# A nanobody against a YceI-like protein

The target, a lipid/polyisoprenoid-binding YceI-like domain-containing protein from a Flavobacteriaceae bacterium: MKKTLLFTLLISVNLCSQEFWEIDSNSSFIKYSGNHFLHNWDAQNDEISGLLNIENGTIDNVGVIAKVKDFNSGNSSLDSNAMRVVEALQYPNVIFRSSLIEQNDDRVYLEGVLEFHGIKQNLKVEGKIESLEDQIKINMDFIIKLSDFEIKRPSLLFRKVEDEILVEINLNFDPA

The starting nanobody: EVQLVESGGGLVQAGGSLRLSCVASGIDFPLYFIAWYRQPPGNERDWVATIFKKGTNYADSVKGRFTVSRDNAKNTLYLQMNSLEPEDTATYYCWDLLYDIWGQGTLVTVSS

Here is the predicted structure of the unmutated complex.
């Protein structure tokens, strides 16, 4: 006598929830401030692109890209010199990609890689985050060193531009 | 797992045209943060273009000759390359900036 044993295989599928949010360039900017003995300057970029991924209710990844040429100091000679100094024709983009994101209430901690002047550097920064139903806002300040990106600091009157550059980031994301 | 697959490379004469494809799989998302890069023989990878939801940015060396487009129904990006020059000879890659995922590349050779 043949006994046919029918096994019903139940396959459980784990569903992951993903949302993508894109930078609104109209409400976002990156600003940097440089210093020299004789004068200080800043430049702002309002043409920021980026994406963040929310996976299972938490921010999982953030990527940001900006063109070097879109930083505007209000002084065209200064902007042209800055582009020459950082070799913007060869290295036209500043790129950040996160590797670790930790959020605690209104605080966010990011680790990732900043690519600038064709050089990749690890970046660890803290800032503020505000999450609304239709908006995510991220604000941070941090310092980079031009020497870490192999940038030759220009000289005026036998003094170099300061190595440290203050960076201010104000990013506003909308659902993609 | 996200995968990117490039295709459409080949041999073309200078002044010619070629259309590359980048097909994405493993995400349920329009191709909104993908870049084209190229690696000339013996050189570093060079940025070509970045596509995002609200537009496309091009490297100066390709602006006016190359055009990126997408077909969301096919989950595919295209790189239309016109007025090709020998300096455009390279392996062309698409790259997902968010996930740091590269395709395998497709070789374009532009002969004089």
């Amino acid at each position: 006598m043949k006994k046919t044993l029918l096994f019903t295989l139940l396959i459980s599928v784990n569903l992951c929830s993903q949302e993508f949010w894109e930078i609104d360039s109209n409400s976002s900017f990156i600003k940097y401030s440089g210093n020299h003995f004789l004068h200080n300057w800043d430049a702002q970029n309002d043409e920021i692109s980026g994406l963040l991924n929310i996976e299972n209710g938490t921010i999982d990844n953030v990527g940001v890209i900006a063109k070097v040429k879109d930083f505007n100091s209000g002084n065209s000679s200064l902007d042209s010199n800055a582009m020459r100094v950082v070799e913007a024709l060869q290295y036209p983009n500043v790129i950040f990609r996160s590797s670790l994101i930790e959020q605690n209430d209104d605080r966010v901690y990011l680790e990732g890689v900043l690519e600038f002047h064709g050089i990749k550097q690890n970046l660890k920064v803290e800032g503020k985050i505000e999450s609304l139903e239709d908006q995510i806002k991220i604000n941070m300040d941090f310092i980079i060193k031009l020497s870490d990106f192999e940038i030759k600091r220009p000289s005026l009157l036998f003094r170099k531009v300061e190595d440290e550059i203050l960076v201010e980031i104000n990013l506003n994301f909308d659902p993609a | 797992e996200v995968q990117l697959v490039e295709s459409g490379g080949g041999l073309v004469q200078a002044g010619g045209s070629l259309r590359l494809s980048c097909v994405a799989s493993g995400i349920d998302f329009p191709l909104y943060f993908i870049a084209w890069y190229r690696q000339p023989p013996g050189n570093e990878r060079d940025w070509v273009a970045t596509i995002f939801k609200k537009g496309t940015n091009y490297a100066d060396s390709v602006k006016g000759r190359f055009t990126v487009s997408r077909d969301n129904a096919k989950n595919t990006l295209y790189l239309q390359m016109n007025s090709l020059e020998p300096e455009d000879t390279a392996t062309y890659y698409c790259w997902d900036l968010l996930y740091d995922i590269w395709g395998q590349g497709t070789l374009v050779t532009v002969s004089s």

The site lies mostly on the target's strands, where nonpolar Phe20, Leu51, Ile65 and Ile95 sit among charged Glu22, Lys67 and Arg97. Numbering runs sequentially along each chain, without an antibody scheme. All structures and effects on binding are computed, and none has been tested experimentally.

## The nonpolar center and its rim

Following replacement of Phe29 with Trp and Leu97 with Phe, the nanobody is predicted to bind far more weakly than the start. Its Phe29 in CDR1 only grazes target Phe20, while Leu97 in CDR3 rests on target Ile65. The variant cannot be placed reliably, and either larger ring could be crowding the interface.

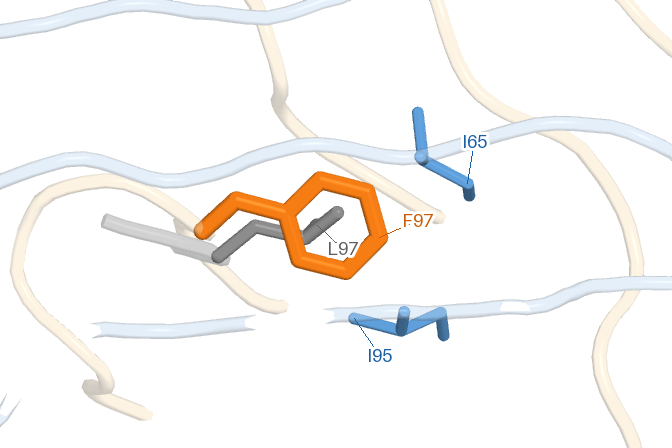
Leu97 to Phe, laid onto the earlier pose near target Ile65 and Ile95, with the old side chain gray, the new one orange and target residues blue. In every panel, a dashed line is a polar contact in that particular model; the description keeps to bonds found in a majority of the models.

When Thr50 to Leu and Phe52 to Arg are introduced into CDR2, predicted binding weakens. Leu50 gains contact with target Ile65, but Arg52 only skims target Ser49, where the ring used to lie. The pose shifts, costing the binder its Lys53 backbone hydrogen bond to target Glu22 and its Phe33 contact with target Ile65. The start remains the current lead.

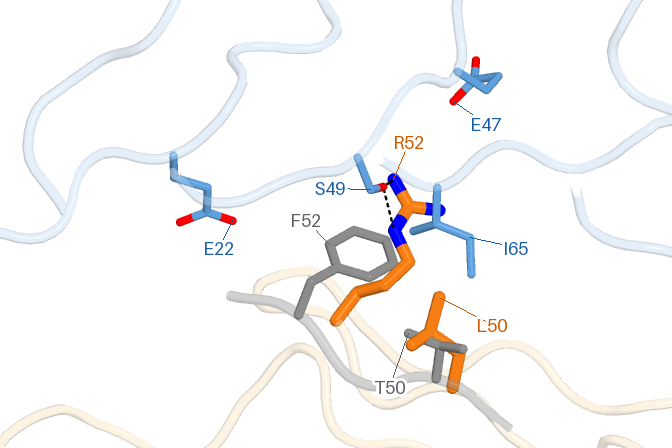
Phe52 to Arg and Thr50 to Leu, with target Glu22, Ser49 and Ile65.

Versus the current lead, Lys54 to Arg with Tyr99 to Lys binds better in the model, and both are kept. In CDR2, Arg54 trades a salt bridge to target Asp24 for one to Glu22 and hydrogen-bonds to the target's Ile23 backbone. In CDR3, Lys99 gives up the tyrosine's hydrogen bond to target Asn53, so arginine's broader bonding capacity seems the likelier source of the gain.

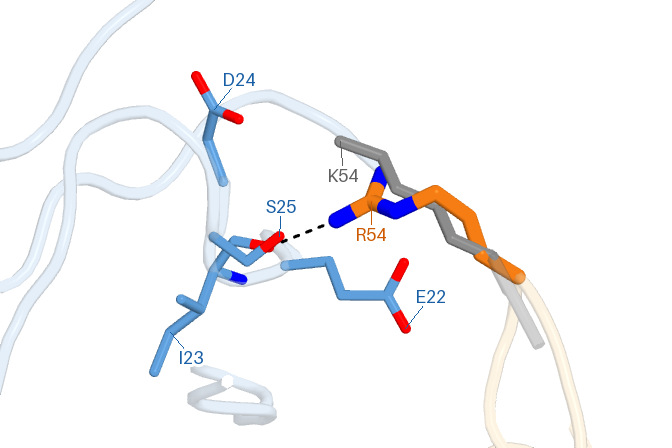
Lys54 to Arg beside target Glu22, Ile23 and Asp24.

With Phe33 to Leu and Leu97 to Pro, the binder's modeled hold loosens sharply. Phe33 in CDR1 normally covers target Ser49, Gly50, Leu51 and Ile65, while Leu97 meets target Gly63, Ile65 and Ile95 and bonds through its backbone to Arg97. No dependable pose emerges, perhaps because both replacements offer less surface and proline constrains the loop.

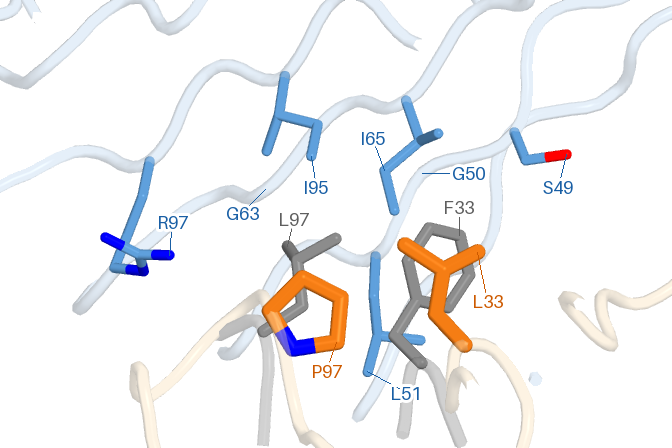
Phe33 to Leu and Leu97 to Pro, with target Leu51, Ile65 and Ile95.

The predicted interaction suffers badly in the variant with Arg54 to Thr and Leu97 to Trp. Its placement is uncertain, but threonine cannot form the salt bridge to target Glu22, and tryptophan may be too bulky for the space over target Gly63.

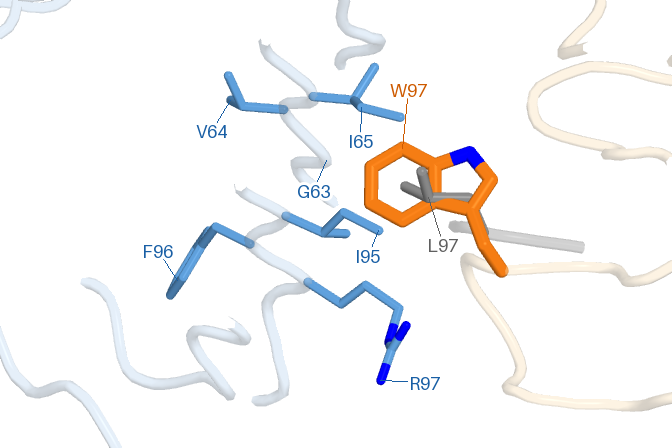
Leu97 to Trp near target Gly63, Ile65 and Ile95.

## The edges at target Lys67 and Arg97

The binder with Tyr32 to Met and Asn57 to Phe is a much weaker predicted hit than the current lead. Met32 in CDR1 keeps little of the tyrosine's contact with target Leu51, and binder Leu97 loses touch with target Ile95. Phe57 in CDR2 still lies against target Lys67, but has no polar group to offer it.

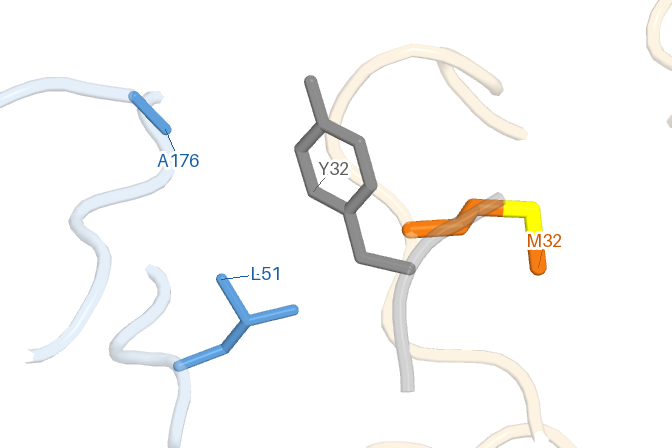
Tyr32 to Met near target Leu51 and Ala176.

After Asp28 to Asn and Asn57 to Asp, the nanobody is expected to bind more strongly, and this variant becomes the current lead. Asp57 preserves the contact with target Lys67 and adds a salt bridge, a plausible reward for adding charge without bulk. Asn28 in CDR1 also finds target Gln18, and binder Lys99 pairs with target Glu55, so the credit may be shared.

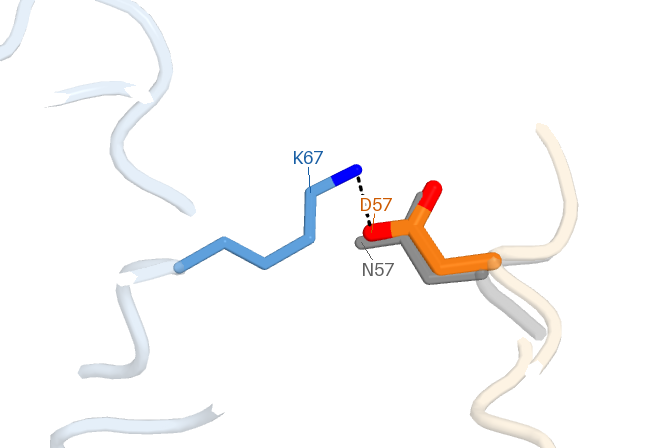
Asn57 to Asp beside target Lys67.

## The aromatic and aliphatic contacts

Introducing Phe33 to His and Leu98 to Ser greatly weakens computed binding. Leu98 in CDR3 ordinarily nestles among target Phe20, Leu51, Asn61 and Val62, and Phe33 shares Leu51 with it. The model finds no convincing arrangement, probably because polar side chains cover this greasy surface poorly.

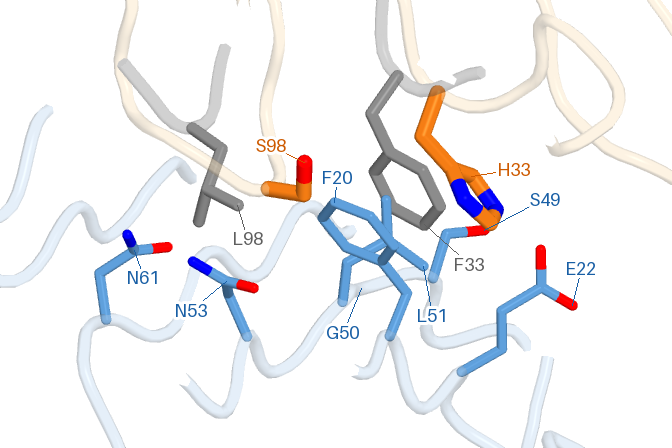
Leu98 to Ser and Phe33 to His, with target Phe20, Gly50 and Leu51.

Against the current lead, Ile27 to Leu with Trp95 to Tyr is predicted to bind about equally well, and neither is kept. Position 27 in CDR1 loses only a marginal contact with target Gln18. In CDR3, Tyr95 exchanges contact with target Ile95 for a hydrogen bond to target Arg97. The pose shifts, and gains such as a salt bridge from binder Lys53 to target Glu22 apparently balance losses at target Phe20, Ser49 and Gly50.

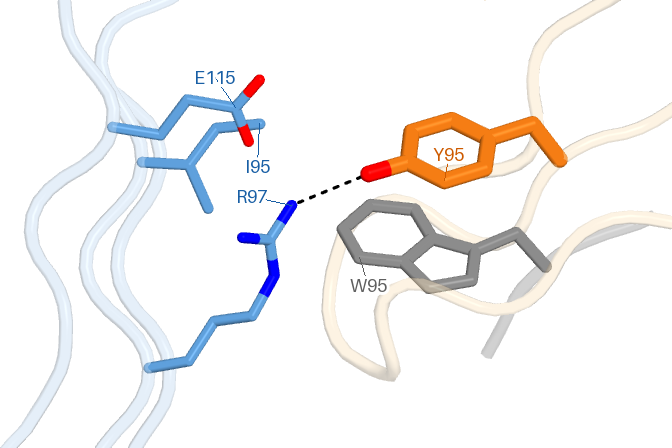
Trp95 to Tyr near target Ile95 and Arg97.

## Around target Glu22 and Ser49

With Phe52 to Asn and Lys53 to Ile, the modeled hold tightens, and both carry forward. Phe52 merely leaned on target Ser49 and Ile65, whereas Asn52 hydrogen-bonds to target Glu22, Ser49 and the Gly50 backbone, suggesting that this spot suits a compact amide. Ile53 moves from target Glu22 to nonpolar Leu51 and Ala176. The binder's Arg54 gains a backbone bond to target Glu22 and its Tyr32 meets target Phe20, although the Lys99 salt bridge disappears.

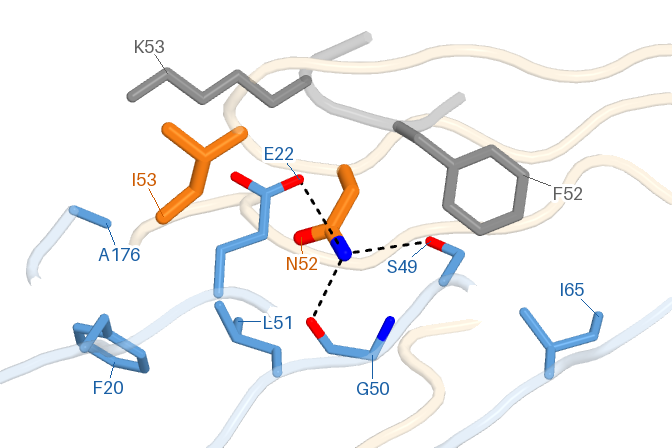
Phe52 to Asn and Lys53 to Ile, with target Glu22, Ser49, Gly50 and Leu51.

The computed interaction suffers greatly from Asn52 to Gln with Asp100 to Leu. No trustworthy pose remains to inspect. Glutamine may overshoot the asparagine's partners, and leucine cannot keep the salt bridge from CDR3 to target Arg97.

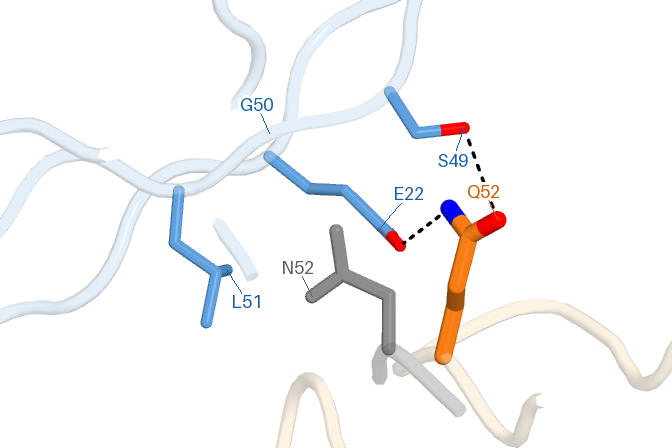
Asn52 to Gln near target Glu22, Ser49 and Gly50.

## Across the three loops

The Tyr32 to Phe and Leu97 to Phe variant is a far weaker hit by prediction. Tyr32 sits against target Phe20, and Leu97 against target Gly63 and Ile95. The complex is too uncertain to read, but a ring at 97 again accompanies a large loss, making it a stronger suspect than the missing hydroxyl.

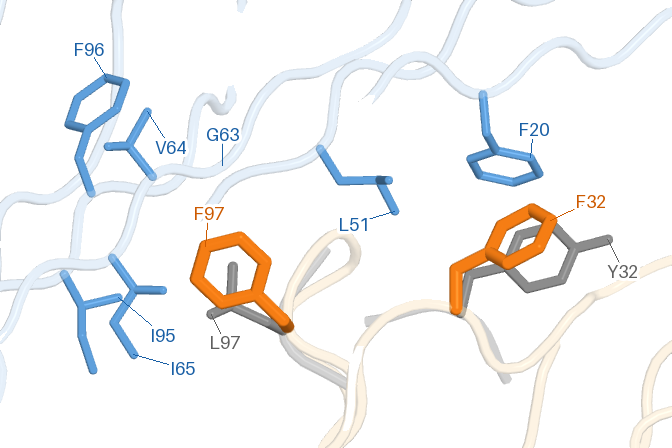
Leu97 to Phe and Tyr32 to Phe, with target Phe20, Gly63 and Ile95.

Following Asp57 to Arg and Leu98 to Ile, expected binding is much weaker. The binder has no well-defined position. Arginine would turn attraction to target Lys67 into repulsion, and isoleucine's earlier branching may fit poorly between target Phe20 and Val62.

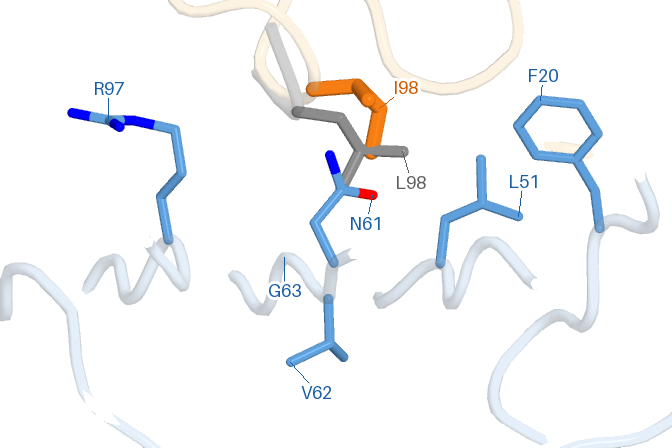
Leu98 to Ile, laid onto the earlier pose near target Phe20, Leu51 and Val62.

When Tyr32 to Glu, Phe33 to Val and Leu97 to Gln enter the current lead, predicted binding falls steeply. The model cannot settle on a pose, plausibly because these replacements strip nonpolar cover from target Phe20, Leu51, Ile65 and Ile95 at once.

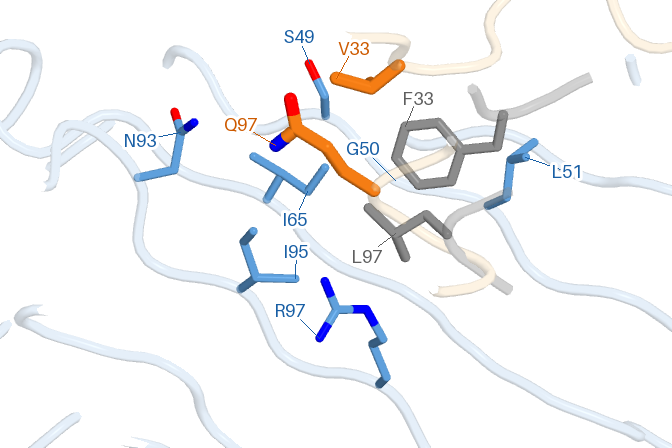
Leu97 to Gln and Phe33 to Val, with target Leu51, Ile65 and Ile95.

Compared with the current lead, Phe33 to Trp with Asn52 to Asp binds far worse in the model. Trp33 retains most of the old ring's contacts, but Asp52 loses the asparagine's hydrogen bonds and only brushes target Ser49. Aspartate lacks the amide's donor and probably repels target Glu22. Farther away, binder Asp60 loses its salt bridge to target Lys69.

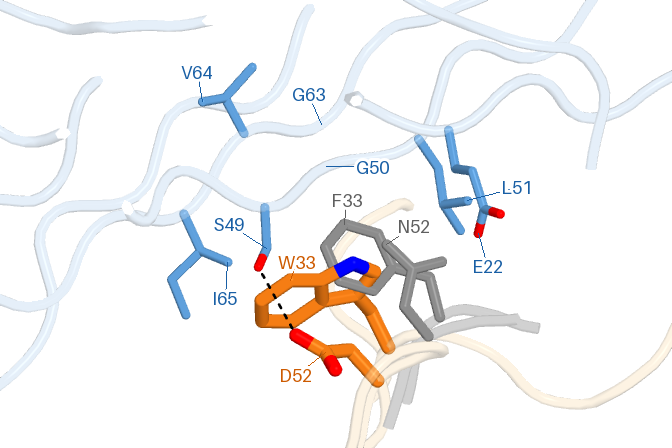
Phe33 to Trp and Asn52 to Asp, with target Glu22, Ser49 and Leu51.

With Phe29 to Ala, Pro30 to Asn and Gly55 to Thr, the predicted hold tightens, and all are kept. In CDR1, position 29 has no lasting target contact before or after, and Asn30 touches target Phe20 less than proline did. Thr55 in CDR2 only skims target Glu22 and Ser49, while binder Ile53 shifts from target Leu51 to Glu22. These contacts do not explain the gain.

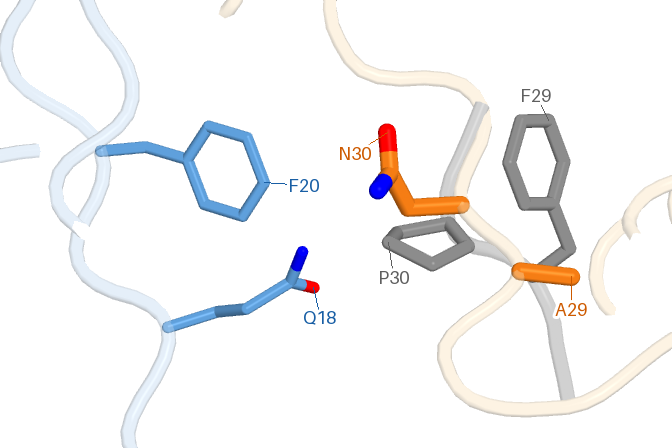
Pro30 to Asn and Phe29 to Ala near target Gln18 and Phe20.

## What this target wants

That last variant is the best overall, confidently modeled and predicted to bind far better than the start: EVQLVESGGGLVQAGGSLRLSCVASGINANLYFIAWYRQPPGNERDWVATINIRTTDYADSVKGRFTVSRDNAKNTLYLQMNSLEPEDTATYYCWDLLKDIWGQGTLVTVSS

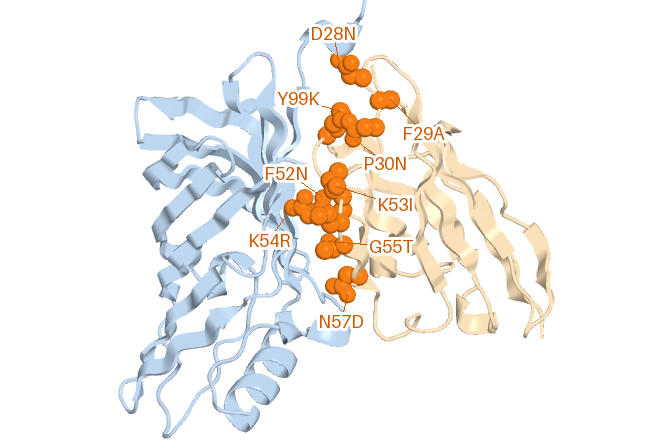
The final complex, with the target pale blue, the binder pale orange and side chains that differ from the start as orange spheres.

The predictions favor a nonpolar center on the binder: Tyr32 against target Phe20, Phe33 over target Gly50, Leu51 and Ile65, and leucines at 97 and 98. Binder Trp47 and Trp95 extend this cover to target Pro92 and Ile95, and a variant with Tyr95 fares about as well.

Around that center they favor matched polar partners. The binder's Asn52 bonds with target Glu22, Ser49 and Gly50, next to a nonpolar Ile53. Its Arg54 pairs with target Glu22, Asp57 with target Lys67, and Asp100 with target Arg97.

They disfavor rings, proline or glutamine at binder position 97, smaller or polar residues at 32, 33 and 98, a longer or charged side chain at 52, and an aromatic or positive one at 57. Because every variant combines replacements, these individual preferences remain inferences.